Nanobody variants against a BetR N-terminal domain-containing transcription regulator from Rathayibacter

Target sequence, possibly one domain of the protein: MNDALHPDPGTAVVIDAVNRSHRSHASIARSLGISDSTMHRKMTCKSPMTVAEADRICRTLRTTFSAELRRAQV

Starting nanobody (VHH) sequence: EVQLVESGGGLVQPGGSLRLSCAASGFTFRIHKMSWVRQAPGKGLEWIGYISILGNTDYNPSLQSLVTISRDNSKNTLYLQMNSLRAEDTATYYCARANFSRPGELDYWGQGTTVTVSS

Backbone model:
């Protein structure tokens, strides 16, 4: 069990987008050139995620952070 | 220990409505994508849909007009609203949890709740 108890709104948007994509965290980390542990820390809020990082993750999912923020408003 | 417990099944008349619940425990519910799946007697598993951590849903196109999936993260509960039920909707209904790091995989399932649609 990870201890990402209550992700901040920006991280929650990224988690949501990753979930909808069905992609594993490991495959996304490979696409970004970061380690699995770095990806895990970001997705569990153990390490801060910048807007640039959020957008890079979303772009690996063929979307953008701004698009995902607009989707989450509903 | 991860547990998923479905409830709310029973006998309904054709055209009726029913809301199923799935109580989750033993994990951080609010960070998991969740899914409903059903199995009619003598048939294979049929995916109904999933709901993301922010409430975005994706449904089996053949069922999307009849079902609504929702979640209440404060109560650790997943819901399935079914409307306009028909005899072919008779099935055991399961809730399932998506793996956090591999969200295309369902890693835990409930025991199921049985819905019978009969006049």
């Amino acid at each position: 069990m990870n201890d990402a108890l209550h992700p901040d709104p920006g991280t929650a948007v990224v988690i949501d987008a990753v979930n909808r994509s069905h992609r594993s965290h490991a495959s996304i980390a490979r696409s970004l050139g970061i380690s699995d542990s770095t990806m895990h820390r970001k997705m569990t809020c153990k390490s801060p995620m910048t807007v640039a990082e959020a957008d890079r993750i979303c772009r690996t999912l063929r979307t953008t952070f701004s698009a995902e923020l607009r989707r989450a408003q509903v | 220990e991860v547990q998923l417990v479905e409830s709310g099944g029973g006998l309904v008349q054709p055209g009726g409505s029913l809301r199923l619940s799935c109580a989750a425990s033993g994990f951080t519910f609010r960070i998991h994508k969740m899914s409903w799946v059903r199995q009619a007697p003598g048939k294979g598993l049929e995916w109904i849909g999933y709901i993301s951590i922010l409430g975005n849903t994706d449904y089996n196109p053949s069922l999307q007009s009849l079902v609504t999936i929702s979640r209440d993260n404060s109560k650790n509960t997943l819901y399935l609203q079914m409307n306009s039920l028909r005899a072919e909707d008779t099935a055991t209904y399961y809730c399932a949890r998506a793996n956090f790091s591999r969200p295309g995989e369902l890693d835990y399932w409930g025991q199921g709740t049985t819905v019978t649609v009969s006049s």

Numbering runs sequentially along each chain, without an antibody scheme. Every structure here is modelled and every effect comes from comparing predicted interfaces, so nothing is measured.

The site on the target takes in an N-terminal loop (D3 to P7), a helix face (A12 to R20), the following loop (H22 to S24), and helical residues H25, M43, T44, R71 and A72. In the starting binder, CDR1 meets the N-terminal loop through R30 and I31, while K33 hydrogen-bonds to target N19 and H22. CDR2 lies along the helix around target D16. CDR3 sets F100 and S101 against target H25, and P103 against the end of the helix. Each variant is made from the best design so far, called the parent, and compared with it.

1. Flagging G55H: probably indistinguishable from the parent in predicted binding. G55 in CDR2 only grazes target D16, and the histidine finds no lasting partner. The position seems to have room for a ring without gaining anything from it. The starting design remains the parent.

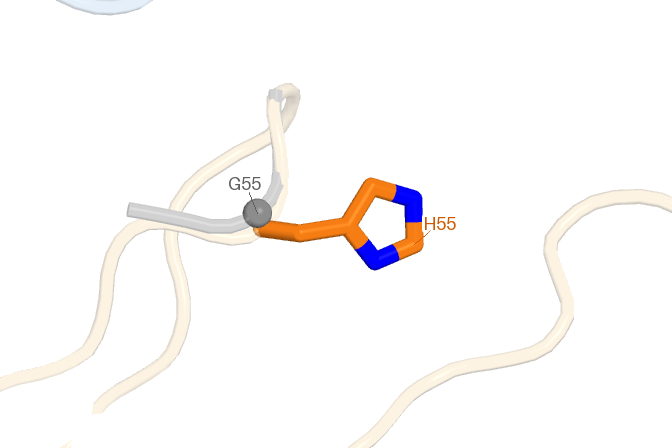
G55H, with no target residue near enough to draw; close-ups show the old side chain in gray, the new one in orange and target residues in blue. Each close-up shows one of several predicted models, with close polar atoms joined by dashes; the text goes by what most predictions agree on, which may be fewer bonds.

2. If I31E, L54I and S101N are introduced, the predicted verdict for binding is impairment. In the parent, I31 rests on target P7, L54 covers target A12, V13 and D16, and S101 pairs backbones with target H25. The variant cannot be placed reliably. A charge against proline or altered branching against the helix could be responsible, but the replacements are not separated. None is kept.

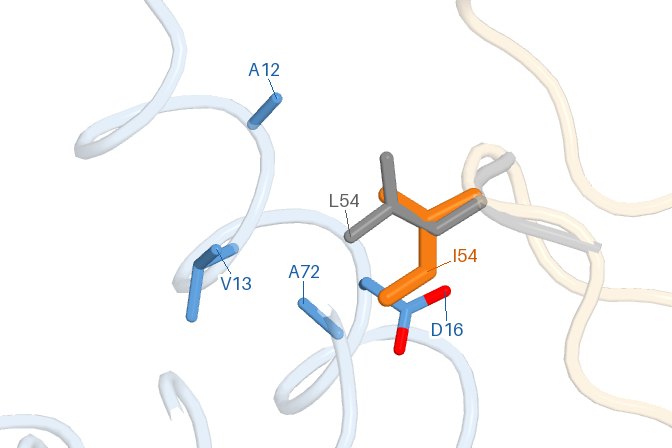
L54I overlaid on the parent's pose, with target A12, V13, D16 and A72.

3. N56I and R102D on the binder: predicted binding up against the parent. Position 56 in CDR2 gives up a hydrogen bond to target D16, keeps target R20 and reaches R71, plausibly along the arginines' aliphatic stems. In CDR3, D102 settles against target S24, which R102 only brushes. Binder S52 also gains contact with target R20, and the I53 backbone bonds to target D16. Neither replacement can take sole credit, and both pass into the new parent.

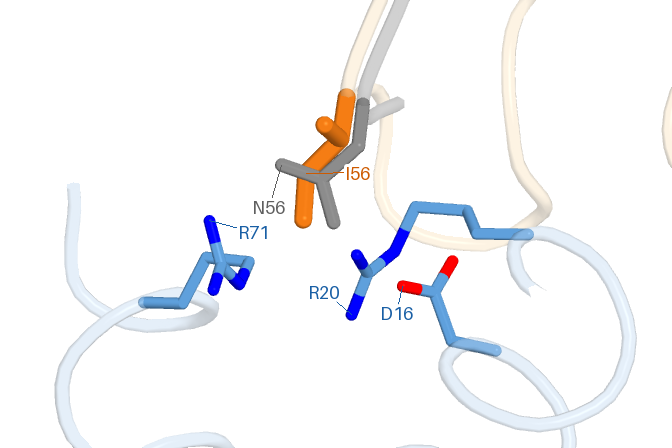
N56I with target D16, R20 and R71.

4. Flagging I56V, F100E and D102E: predicted to be far looser than the parent, with no dependable binding geometry. Valine shortens the side chain facing target R20 and R71, and E102 lengthens the one facing target S24. F100E is the harshest change chemically, putting a carboxylate where a ring lies among target I15, H25, M43 and T44, though it is not isolated here. The parent stands.

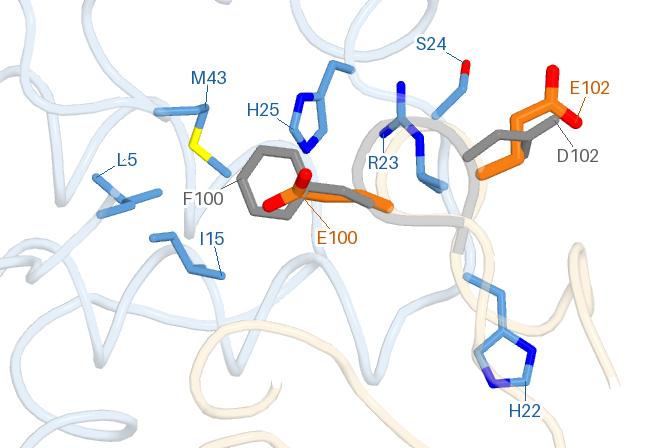
F100E and D102E overlaid on the parent's pose, with target residues including I15, S24, H25 and M43.

5. If F100N is introduced, the expected result is severely impaired binding. The parent's CDR3 phenylalanine covers target I15, H25, M43 and T44, and with asparagine no convincing complex forms in the prediction. This single replacement suggests that a small polar amide cannot stand in for the ring on a largely nonpolar patch. F100 stays.

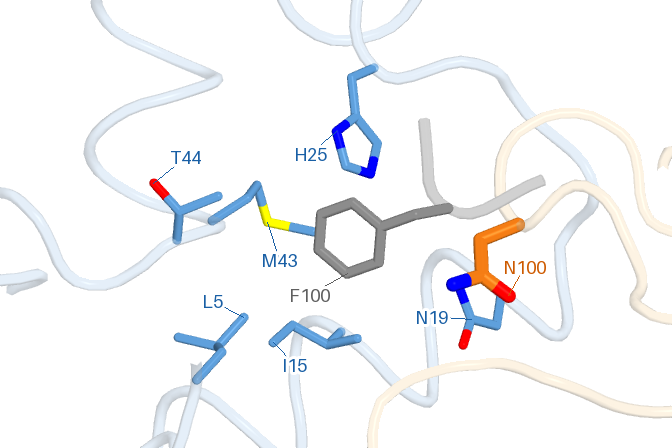
F100N overlaid on the parent's pose, with target residues including I15, H25, M43 and T44.

6. L54N on the binder: computed binding sharply down from the parent. L54 in CDR2 lies across target A12, V13 and D16, and its backbone bonds to D16. The variant's placement is uncertain. Asparagine is close to leucine in size and could offer the same backbone bond, so the likely loss is hydrophobic cover for target A12 and V13. Leucine is retained.

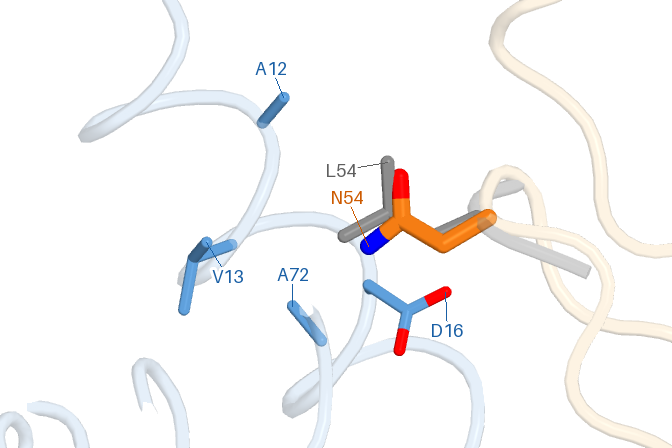
L54N overlaid on the parent's pose, with target A12, V13, D16 and A72.

7. Flagging F100L and P103H: expected to bind much more loosely than the parent. Leucine keeps position 100 nonpolar but lacks the flat ring that meets target H25. Histidine replaces a compact proline fitted against target V18, N19, H22 and R23, and may also relax CDR3. No trustworthy pose emerges, and either change could carry the cost. Both are dropped.

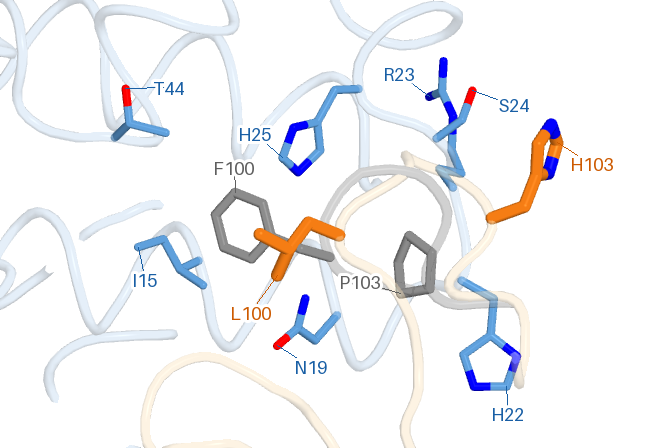
P103H and F100L overlaid on the parent's pose, with target residues including I15, N19, H22, R23 and H25.

8. If I53P and F100L are introduced, the prediction is a large impairment. I53 in CDR2 touches target A12, I15 and D16 and makes a backbone bond to D16. Proline has less reach and no backbone NH, while leucine again removes the ring at 100. F100L is shared with variant 7, which makes it a suspect without proving it. The binder finds no settled position, and the parent is unchanged.

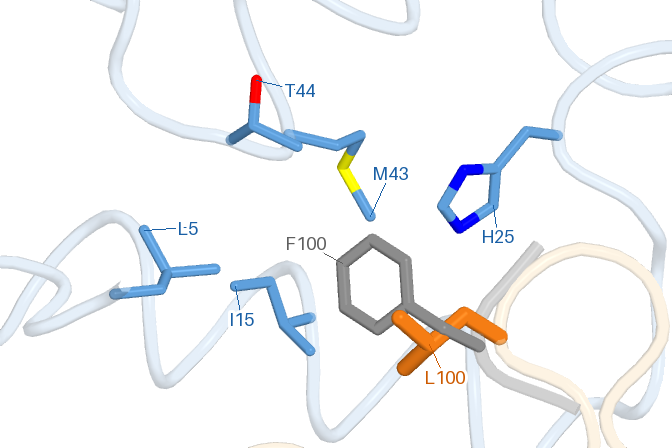
F100L overlaid on the parent's pose, with target L5, I15, H25, M43 and T44.

9. R30A, P103Q and G104Y on the binder: modelled binding far below the parent's. Alanine removes the CDR1 side chain that hydrogen-bonds to target H6 and the L5 backbone. In CDR3, a flexible glutamine and a bulky tyrosine replace the proline-glycine pair beside target H22, possibly distorting the loop. Without a reliable structure these remain inferences, and nothing is carried forward.

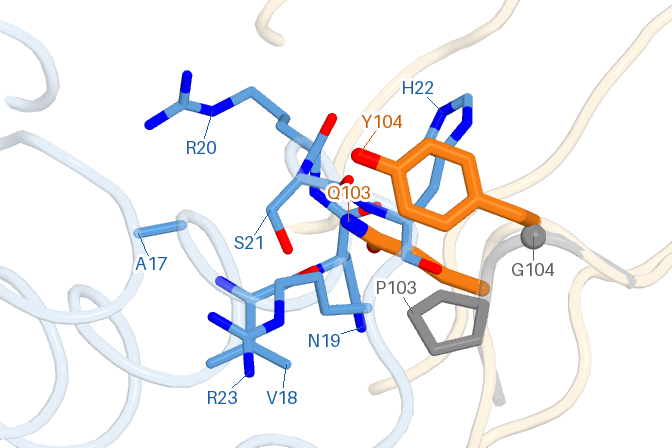
P103Q and G104Y overlaid on the parent's pose, with target A17 through R23.

10. Flagging T28F and G104H: probably looser than the parent, by prediction. T28 in CDR1 leans on target L5, and G104 sits at the fringe of target H22. Both replacements put rings where the parent has small residues, so crowding is plausible, but the variant's pose is too uncertain to show it. The parent is kept.

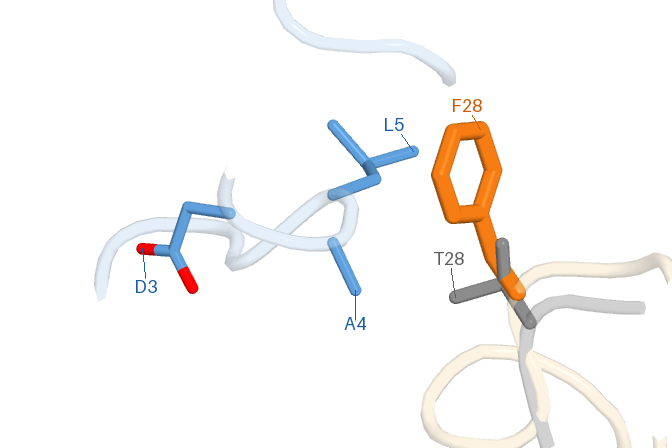
T28F with target D3, A4 and L5.

11. If I53W is introduced, the computed verdict for binding is impairment. Isoleucine fits against target A12, I15 and D16, whereas the tryptophan variant has no well-defined placement. Both residues are hydrophobic, so the indole is probably too large for this spot on the helix. The replacement is set aside.

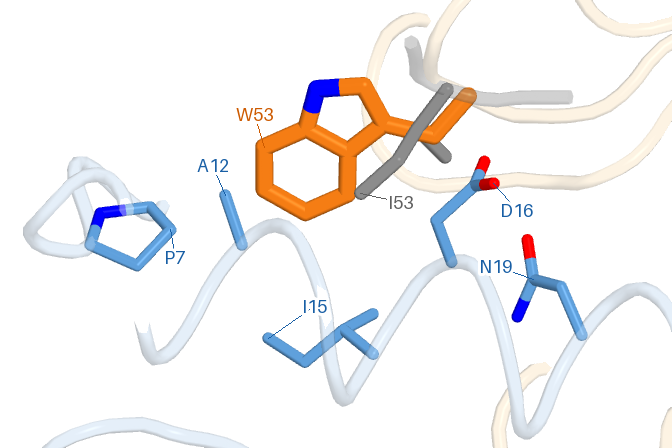
I53W with target P7, A12, I15, D16 and N19.

12. I56S on the binder: predicted binding up relative to the parent. Serine keeps contact with target R20 and lets go of R71. Nearby, binder S52 shifts from target R20 to N19, and the I53 backbone bond moves from target D16 to N19. The smaller side chain may let CDR2 reseat along the helix, and evidently a hydrophobic residue is not required at 56. This variant becomes the parent.

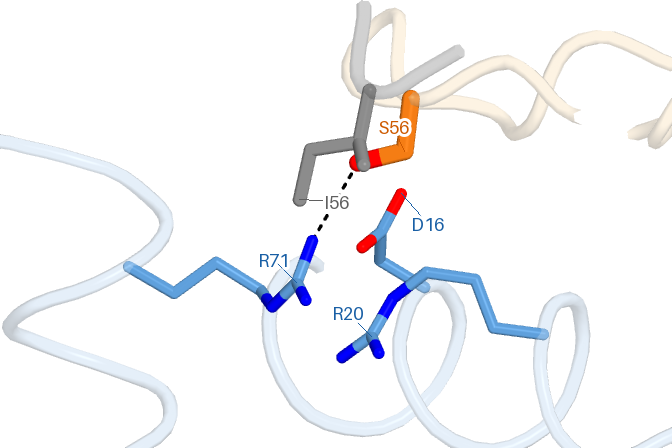
I56S with target D16, R20 and R71.

13. Flagging T28F and P103G: computed to be far looser than the parent. T28 now only skims target A4 and L5, while P103 sits against target V18, N19, H22 and R23. Glycine removes both that packing surface and proline's backbone restraint. This is a plausible cause, but T28F also appears in the unfavorable variant 10, and no credible pose distinguishes them. Neither is kept.

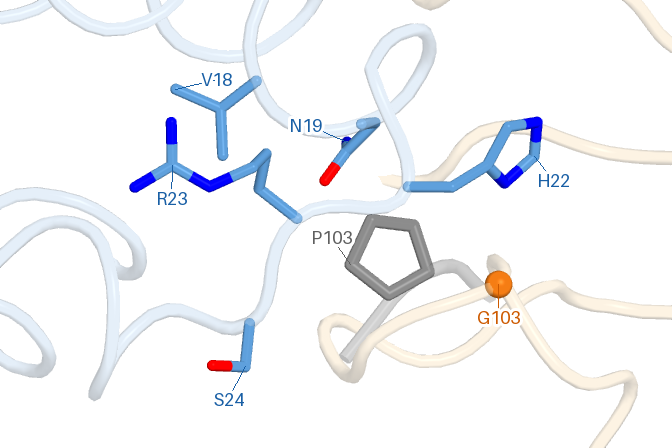
P103G with target V18, N19, H22, R23 and S24.

14. If Y50E, I53H and P103L are introduced, binding is predicted to suffer heavily. In CDR2, glutamate removes a ring lying against target R20 and H22, and histidine brings polarity toward target A12 and I15. Leucine keeps position 103 nonpolar but loses proline's rigidity. The complex is not clearly defined, so the cost cannot be apportioned. The parent stands.

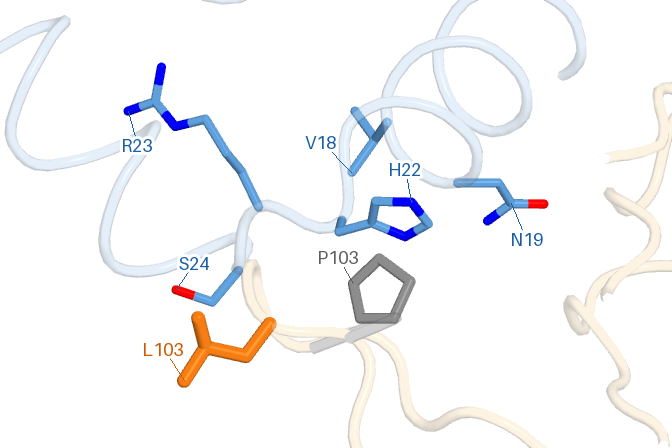
P103L overlaid on the parent's pose, with target V18, N19, H22, R23 and S24.

15. K33M, I53P and S56I on the binder: modelled binding up over the parent. In CDR1, M33 loses lysine's side-chain hydrogen bonds but lies against target N19 and H22 and bonds to N19 through its backbone. P53 gives up target A12, I15 and the backbone bond to N19, resting on D16 and N19, while I56 regains target R71. New backbone bonds join binder I31 to target N19 and binder G104 to target H22. Binder S52 returns from target N19 to R20, Y50 loses target R20, and F100 loses target T44. The added backbone bonding may explain the gain, though no replacement is isolated. Proline is acceptable at 53 in this setting, which adds to the suspicion of F100L in variant 8. All three enter the parent.

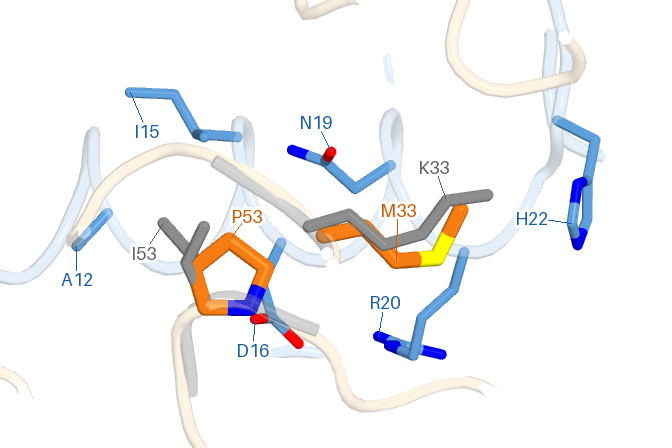
I53P and K33M with target A12, I15, D16, N19, R20 and H22.

16. Flagging R30K and S52T: predicted to be much looser than the parent. R30 bonds to the backbones of target D3 and L5, forms a salt bridge with D3 and rests on H6. Lysine manages only a hydrogen bond to H6, suggesting that charge alone cannot replace the branched guanidinium group. T52 keeps the bond to target D16 and adds packing there, but binder P53 loses D16, and I31 and M33 lose their backbone bonds to target N19. Either replacement could drive this wider loosening, and neither is kept.

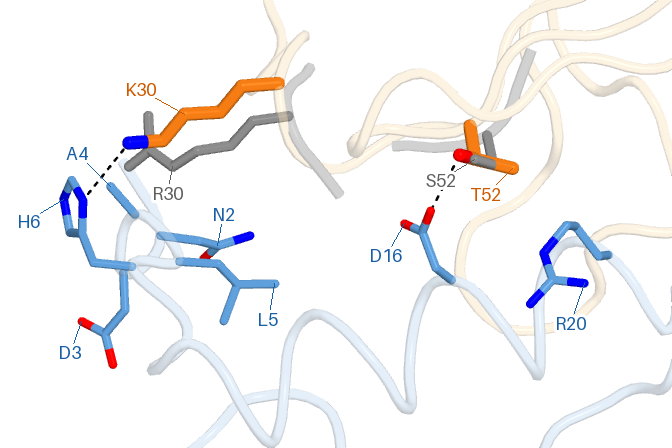
R30K and S52T with target residues including D3, L5, H6, D16 and R20.

17. If S101T and P103S are introduced, the expected verdict for binding is severe impairment. S101 pairs backbones with target H25, and a branched threonine could disturb that geometry. Serine at 103 removes the ring facing target N19, H22 and R23. The variant cannot be positioned with confidence, so both explanations are tentative. The parent is unchanged.

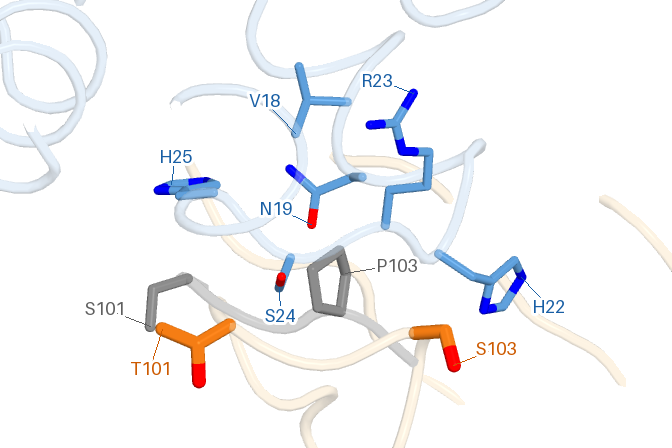
P103S and S101T overlaid on the parent's pose, with target residues including N19, H22, R23 and H25.

18. Y50N and D102R on the binder: computed binding up against the parent. Y50 sits against target H22 and D102 against target S24, whereas N50 and R102 make only glancing contact with them. The backbone bond from binder G104 to target H22 also goes. These contacts do not explain the gain. Both replacements are kept, returning position 102 to its starting arginine.

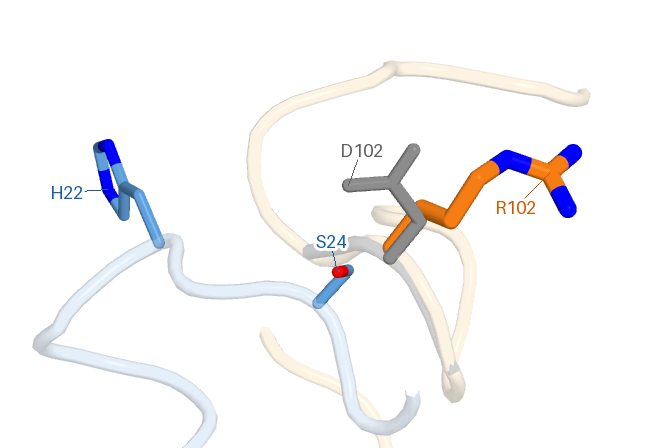
D102R with target H22 and S24.

Variant 18 is the best design overall. It differs from the start by K33M, Y50N, I53P and N56I, has a confidently modelled interface, and is predicted to bind far better.

Final sequence: EVQLVESGGGLVQPGGSLRLSCAASGFTFRIHMMSWVRQAPGKGLEWIGNISPLGITDYNPSLQSLVTISRDNSKNTLYLQMNSLRAEDTATYYCARANFSRPGELDYWGQGTTVTVSS

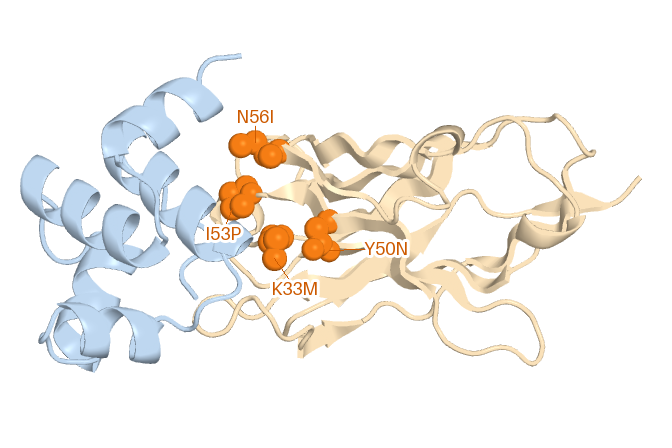
The whole final complex, with the target in pale blue, the binder in pale orange and side chains that differ from the start as orange spheres.

The predictions favor a binder with nonpolar anchors in both CDR2 and CDR3. The clearest evidence is for F100 against target I15, H25 and M43, and L54 against target A12 and V13, since asparagine at either position is very costly. P103 also appears important beside target N19, H22 and R23. Every variant replacing it fares far worse, although each carries other changes. Arginine is favored at binder position 30, where it bonds to the target's N-terminal loop, as are small serines at 52 and 101, facing target D16 and H25. These preferences also rest on combined replacements.

Around target N19, the favored arrangement combines binder M33 and a compact P53 with backbone hydrogen bonds from CDR1. Binder positions 55, 56 and 102 look more permissive: histidine is neutral at 55, serine and isoleucine both appear in improved variants at 56, and so does either charge at 102. The ring at 50 seems dispensable when R102 is present. The predictions argue against polar residues at the nonpolar anchors and tryptophan at 53, and less directly against leucine at 100, loss of the proline at 103, and bulky rings at 28 or 104.